Nanobody design review: a Marinobacter DUF2384 domain-containing protein

Target, the DUF2384 domain-containing protein from Marinobacter: MSNEKPEHSDPGAIQGHIALKGFFGICSEWDCSEEEIRLLLGGVSKRTLDDYLKLPHLMLSPEMLERISYILGIYKSLRAMYPNDERASRRMRLSTSEPPFSGLSAIEFMTSGSIQHLKQTRRYFESKKVSA

Starting nanobody, numbered sequentially along the chain: QVQLQESGGGLVQAGGSLRLSCAVSGSISRINQMDWYRQAPGKQRELVASLFRTIIAAYADSVKGRFTITRDNAKNTVYLQMNSLKPEDTAVYYCHAQRFLVGSENPEYGYWGQGTQVTVSS

This is the structural model for those sequences.
Amino acid sequence: MSNEKPEHSDPGAIQGHIALKGFFGICSEWDCSEEEIRLLLGGVSKRTLDDYLKLPHLMLSPEMLERISYILGIYKSLRAMYPNDERASRRMRLSTSEPPFSGLSAIEFMTSGSIQHLKQTRRYFESKKVSA
Amino acid sequence: QVQLQESGGGLVQAGGSLRLSCAVSGSISRINQMDWYRQAPGKQRELVASLFRTIIAAYADSVKGRFTITRDNAKNTVYLQMNSLKPEDTAVYYCHAQRFLVGSENPEYGYWGQGTQVTVSS
């Protein structure tokens, strides 16, 4: 049985590390609270969140990578739409009447539901980037 | 382009307290995480505490409940409050800063201070 490959040199572990660093960078720009961060990741425990900060290389599940991918996509659309981080961050907290938000802010909508809310949010901002 | 300078180390008796400081200067934008590491003679450097922004602190099991990491953004300074010190805490303590860059293709790298000695006598 193979046991010679160091886990931290695995391409999947490097992918997980890069994804997490990008995600935390975005959360910093959006001024997310610890609770918001945990909810964006699907409601992970405090212990899991601490591990994500402490461990330099992690294998993330396909679902977690998918969540982070949606968040990265949202971020990229906002950067295309707004000239600076402050305006983009304020937009994420602005109450929005249009579906799918129906009066919630993007942050509220993304933290109140499943991975589908992340997907819907990504589609919304992608469409606004094109229209703008 | 980021400089870190630790201070506050010294000699203290077991059971005592010390507060380490790490002054951060240079290009400090997007420095999202600050860490403290330590290295005892003959041992590998180990993580002691991490702080994401000012809101999420994580600790090594060996120091949990005794050490507290905090950050004062107005002073660009990170602290490590060390209580109930044990001889096993004797080490050189290093400050470490990480910049999180969205979309980077390369693994993130950090910036290291030069270290401050903490010696806990029995």

All structures and binding calls here come from prediction, and none has been measured.

Variant 1. A58→G removes a CDR2 methyl group that rests against target D50 and K54. The variant is predicted to engage the target far less strongly than the starting design, which remains the baseline. No reliable pose emerges. Glycine probably costs both a small packing surface and some backbone rigidity.

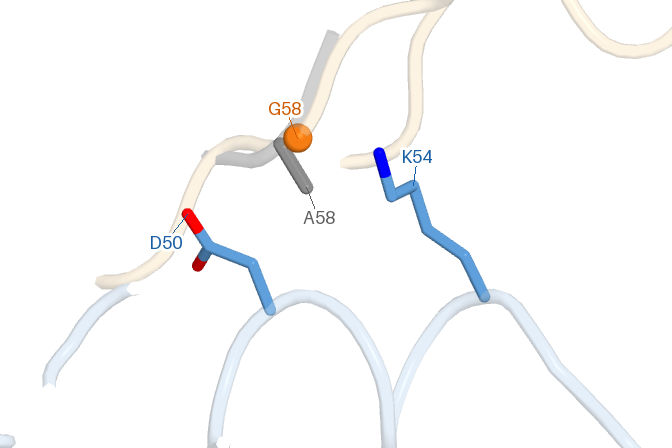
A58→G beside target D50 and K54, with the old side chain gray, the new one orange and target residues blue. Each close-up shows one of several predicted models, with close polar atoms joined by dashes; some don't hold up in repeat predictions, and the text doesn't count them.

Variant 2. N32→D changes a CDR1 residue that packs against target S28 and hydrogen-bonds to it. This mutant looks like an improvement in predicted binding and becomes the baseline. D32 keeps the hydrogen bond. In CDR3, P107 gains packing on target K21 and E108 bonds to target H17, while Q98 loses its bond to K21. A carboxylate may be the better acceptor for the serine hydroxyl, though the gain could also lie in those CDR3 adjustments.

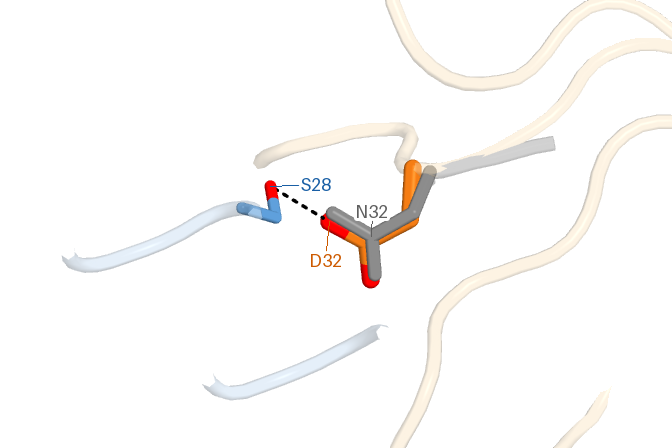
N32→D beside target S28.

Variant 3. I55→T alters a CDR2 residue lying against target S33, and E105→L alters a CDR3 residue that only grazes target I18. With both introduced, binding is expected to weaken sharply, and the baseline stands. The complex has no dependable pose. Lost hydrophobic surface at 55 or lost charge at 105 could be responsible; the pair cannot separate them.

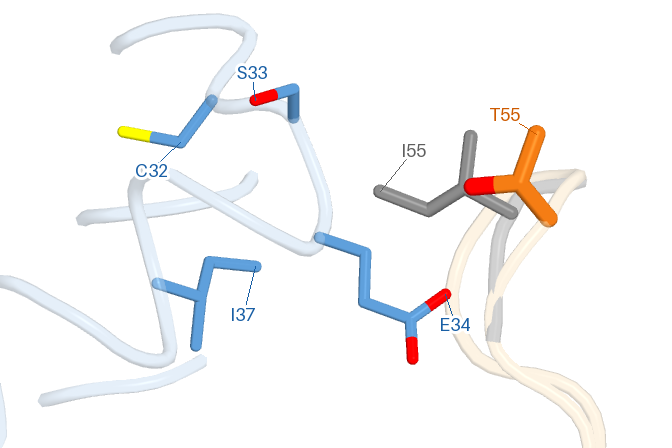
I55→T with target C32, S33, E34 and I37.

Variant 4. F100→Y adds a hydroxyl to the CDR3 ring that covers target K21, F24 and G25. The predicted binding call is weaker than the baseline, so F100 stays. Tyrosine covers the same residues, but binder P107 loses contact with target H17. The hydroxyl gains no hydrogen bond, so it may be a polar burden on a largely nonpolar patch.

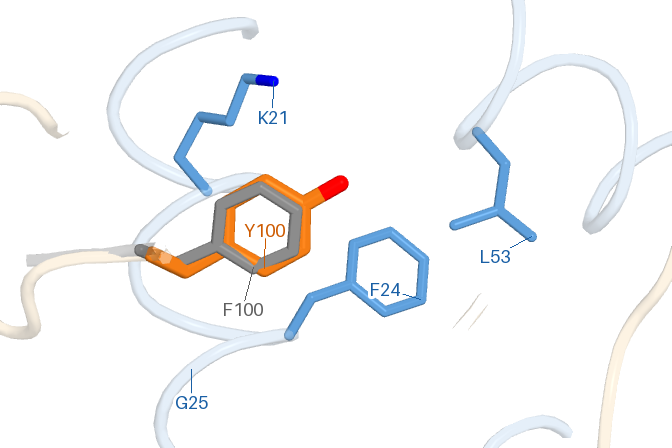
F100→Y with target K21, F24, G25 and L53.

Variant 5. I56→N replaces a CDR2 side chain packed against target E34, L49 and L53, while F100→L replaces the ring over target K21, F24 and G25. Predicted binding goes down steeply, and neither mutation is kept. No convincing pose is found. An amide facing two leucines and a smaller side chain at 100 could each erode the hydrophobic contact.

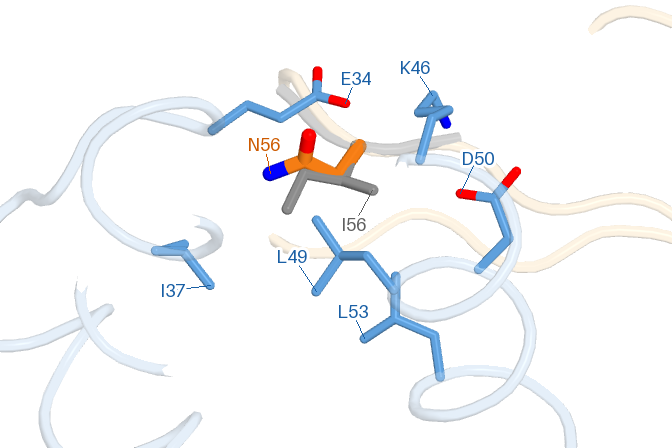
I56→N with target E34, I37, K46, L49, D50 and L53.

Variant 6. V102→T swaps a methyl for a hydroxyl where CDR3 meets target G25, I26 and Y75. The modelled variant engages the target much less strongly than the baseline and is dropped. T102 holds no steady contact, and the binder shifts, losing the salt bridge from its R53 to target D31 and the backbone bond from its A57 to target K46. Threonine and valine are similar in shape, so polarity is the likely problem.

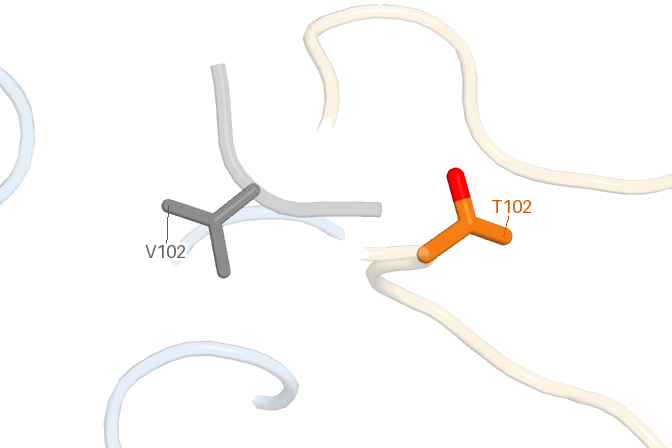
V102→T with the old binder laid onto the new pose and no target residue near enough to draw.

Variant 7. D32→I puts a branched hydrocarbon in place of the CDR1 carboxylate bonded to target S28. In the prediction this looks like a big step backward, and D32 stays. The binder finds no trustworthy pose. Isoleucine's side chain cannot accept a hydrogen bond, which plausibly matters opposite a serine.

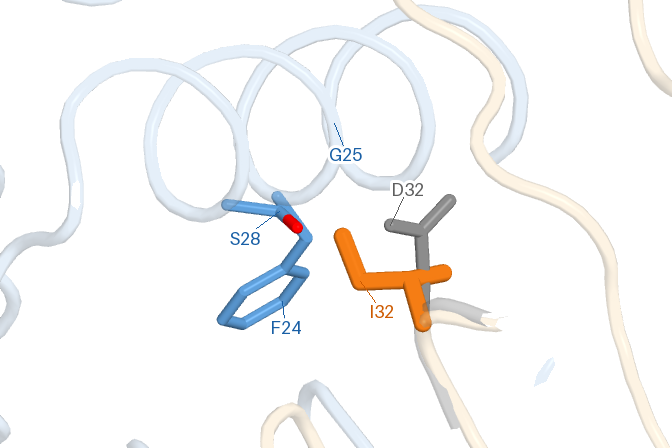
D32→I with target F24, G25 and S28.

Variant 8. F52→Y adds a hydroxyl to the CDR2 ring seated among target F24, C27, S28, I37 and L53. With this mutation, binding is expected to improve, and the variant becomes the baseline. Y52 still packs on F24, I37 and L53, and now hydrogen-bonds to S28 and to the backbone of F24 and S28. Binder R53 trades its bonds to S28 for one to the backbone of target C32. Unlike the hydroxyl at 100, this one finds partners, which probably explains the gain.

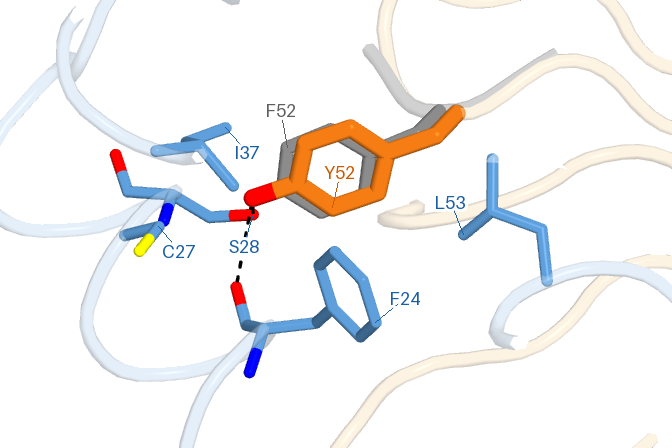
F52→Y with target F24, C27, S28, I37 and L53.

Variant 9. Q33→F places a ring at a CDR1 position that just brushes target L53. The computed call is much weaker binding than the baseline, so Q33 is retained. F33 reaches target K21 and F24, and binder D61 gains a salt bridge to target K54. However, binder F100 loses F24, and binder P107 loses target I18 and K21. The new ring appears to compete with CDR3 for the same surface.

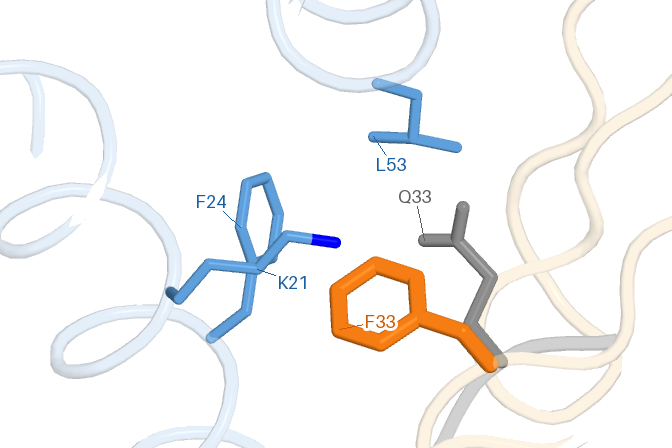
Q33→F with target K21, F24 and L53.

Variant 10. Y52→V shrinks the residue that packs on target F24, I37 and L53 and bonds to F24 and S28. Predicted binding falls a long way, leaving the baseline unchanged. No credible pose results. Valine has no hydroxyl and is probably too short to fill the space the ring occupies.

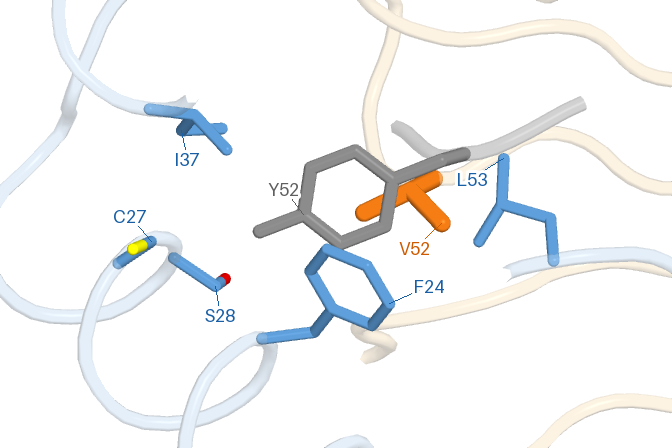
Y52→V with target F24, C27, S28, I37 and L53.

Variant 11. D32→N restores the starting residue at the hydrogen bond to target S28, now alongside Y52. This variant is predicted to engage the target far less strongly than the baseline, so D32 stays. The pose moves and N32 scarcely reaches S28. Binder Y52 loses a bond to S28, and binder V102 leaves target G25. Aspartate is thus favored with either ring at 52, perhaps because its charge makes it a firmer acceptor.

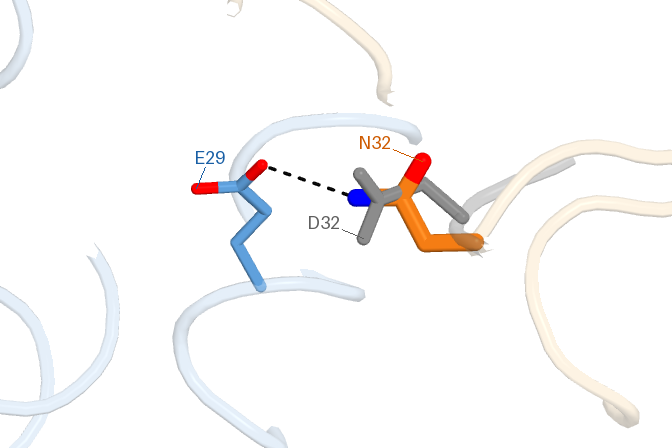
D32→N near target E29, with the old binder laid onto the new pose.

Variant 12. V102→I enlarges the residue against target G25, I26 and Y75, and E108→S shortens one resting on target K21. This double CDR3 mutant looks like an improvement in modelled binding, and both mutations enter the baseline. I102 keeps the valine's contacts and adds target E29. S108 makes no lasting contact, while binder Q98 regains its hydrogen bond to K21. Fuller nonpolar packing would fit the threonine result at 102, but either mutation could account for the gain.

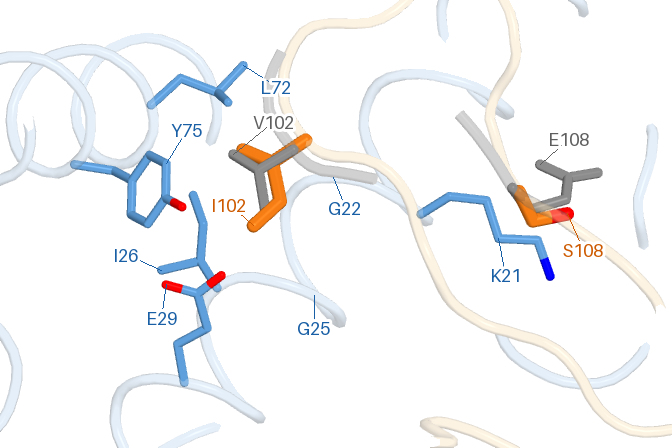
V102→I and E108→S with target K21, G25, I26, E29 and Y75.

Variant 13. A58→E puts an acid where alanine meets target D50 and K54, and F100→W enlarges the ring over target K21, F24 and G25. If both are introduced, binding is predicted to weaken greatly, so neither is carried forward. The pose is unresolved. Glutamate might be repelled by D50, or tryptophan might be too bulky to lie against the helix.

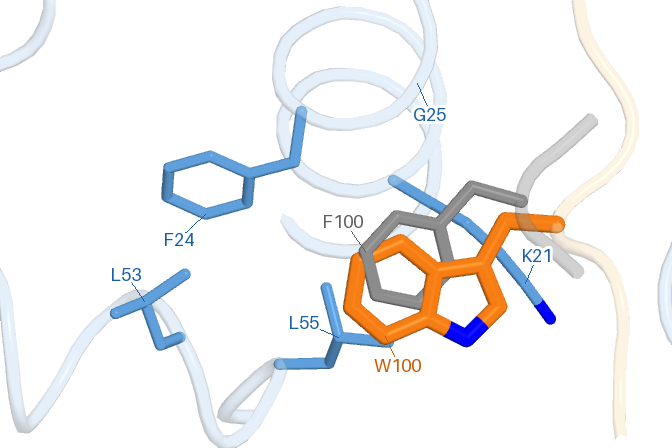
F100→W with target K21, F24, G25, L53 and L55.

Variant 14. I55→G removes the side chain touching target S33, and I56→L moves the branch point of the one touching target E34, L49 and L53. The predicted call is much weaker binding, and the baseline holds. G55 has no stable contact, and L56 keeps only E34. The binder shifts, and its Y52 loses target I37 and a bond to S28. A looser CDR2, a poorer fit against the leucines, or both may be responsible.

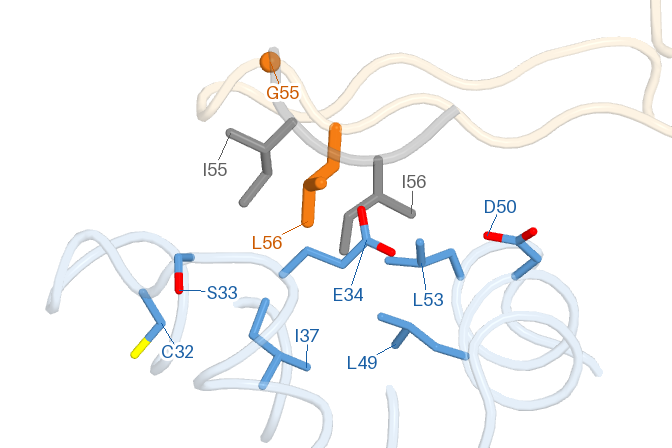
I55→G and I56→L with target S33, E34, I37, L49 and L53.

Variant 15. Y52→L substitutes an aliphatic side chain for the ring that contacts target F24, S28, I37 and L53. What happens to predicted binding is that it drops sharply, so Y52 stays. Leucine still touches F24 and L53 but misses I37 and makes no hydrogen bonds. The salt bridges from binder R30 to target E29 and binder R53 to target D31 also disappear. As with valine, hydrophobicity seems insufficient without the ring's reach.

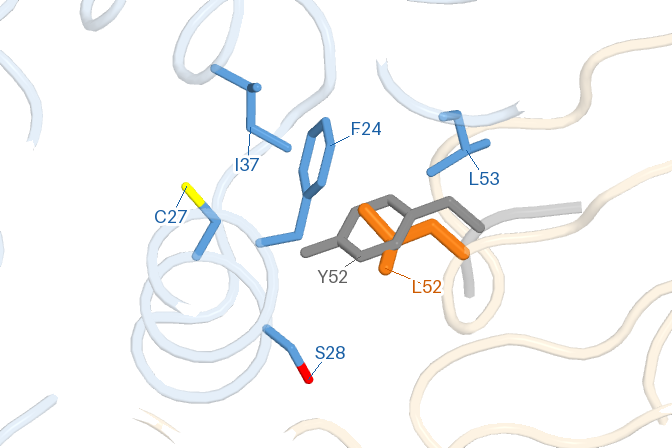
Y52→L with target F24, C27, S28, I37 and L53.

Variant 16. Y52→Q replaces the ring between target F24, S28, I37 and L53, and I56→T replaces the isoleucine against target E34, L49 and L53. The computed variant engages the target far less strongly than the baseline and is set aside. It yields no reliable pose. Both mutations strip nonpolar surface from around L53, a likely cause, though their shares are unknown.

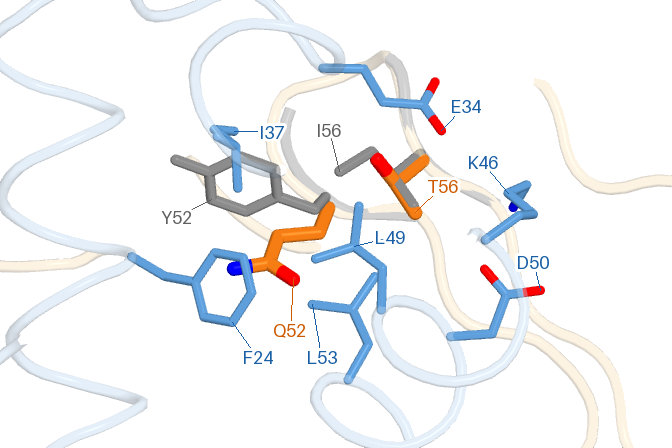
Y52→Q and I56→T with target F24, E34, I37, L49 and L53.

Variant 17. Y59→F removes the hydroxyl from a CDR2 residue joined to target K54 by a backbone hydrogen bond, and F100→L removes the ring over target K21, F24 and G25. The pair looks like a large step backward in predicted binding and is not kept. Both new residues retain those contacts, yet binder A57 loses its bond to target K46 and binder P107 loses target H17. The contacts do not clearly explain so large a drop or assign it to either mutation.

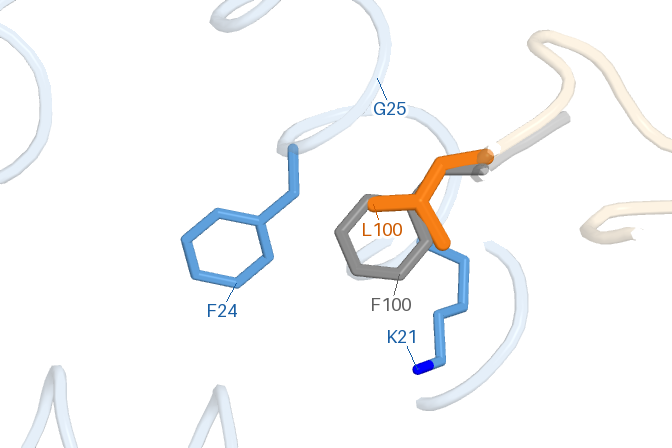
F100→L with target K21, F24 and G25.

The best design is variant 12, which carries N32→D, F52→Y, V102→I and E108→S. It has a confidently modelled interface and is predicted to bind far better than the starting nanobody.

Final sequence: QVQLQESGGGLVQAGGSLRLSCAVSGSISRIDQMDWYRQAPGKQRELVASLYRTIIAAYADSVKGRFTITRDNAKNTVYLQMNSLKPEDTAVYYCHAQRFLIGSENPSYGYWGQGTQVTVSS

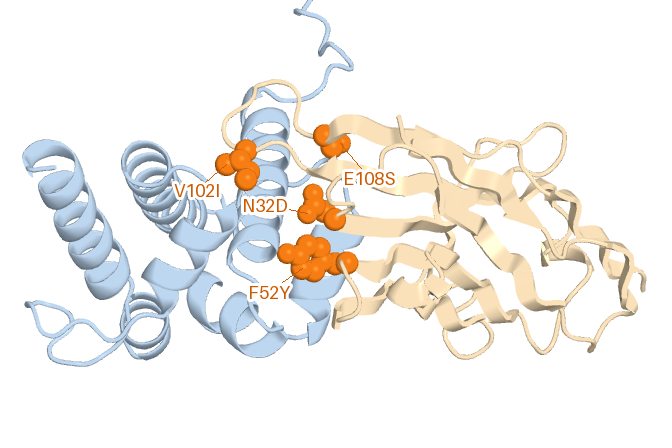
The final complex, with the target pale blue, the binder pale orange and side chains that differ from the start as orange spheres.

The predictions favor a binder that covers the target's nonpolar helical surface and places polar groups where they have partners. At binder position 52 they favor tyrosine, which packs among target F24, I37 and L53 while bonding to S28. At 32 they favor aspartate, also directed at S28. CDR3 does best with phenylalanine at 100, over target K21, F24 and G25, and a branched hydrophobe at 102, against target G25, I26 and Y75. Isoleucine there is supported only in combination with S108.

In CDR2, the predictions favor keeping alanine at 58. They also favor isoleucines at 55 and 56, although these are changed only in double mutants. Binder R30 and R53 form modelled salt bridges to target E29 and D31, and A57 and Y59 make backbone bonds to target K46 and K54, but no variant tests these contacts in isolation.

The predictions disfavor hydroxyls at binder positions 100 and 102, aliphatic replacements at 52, asparagine or isoleucine at 32, glycine at 58, and a ring at 33 that competes with CDR3.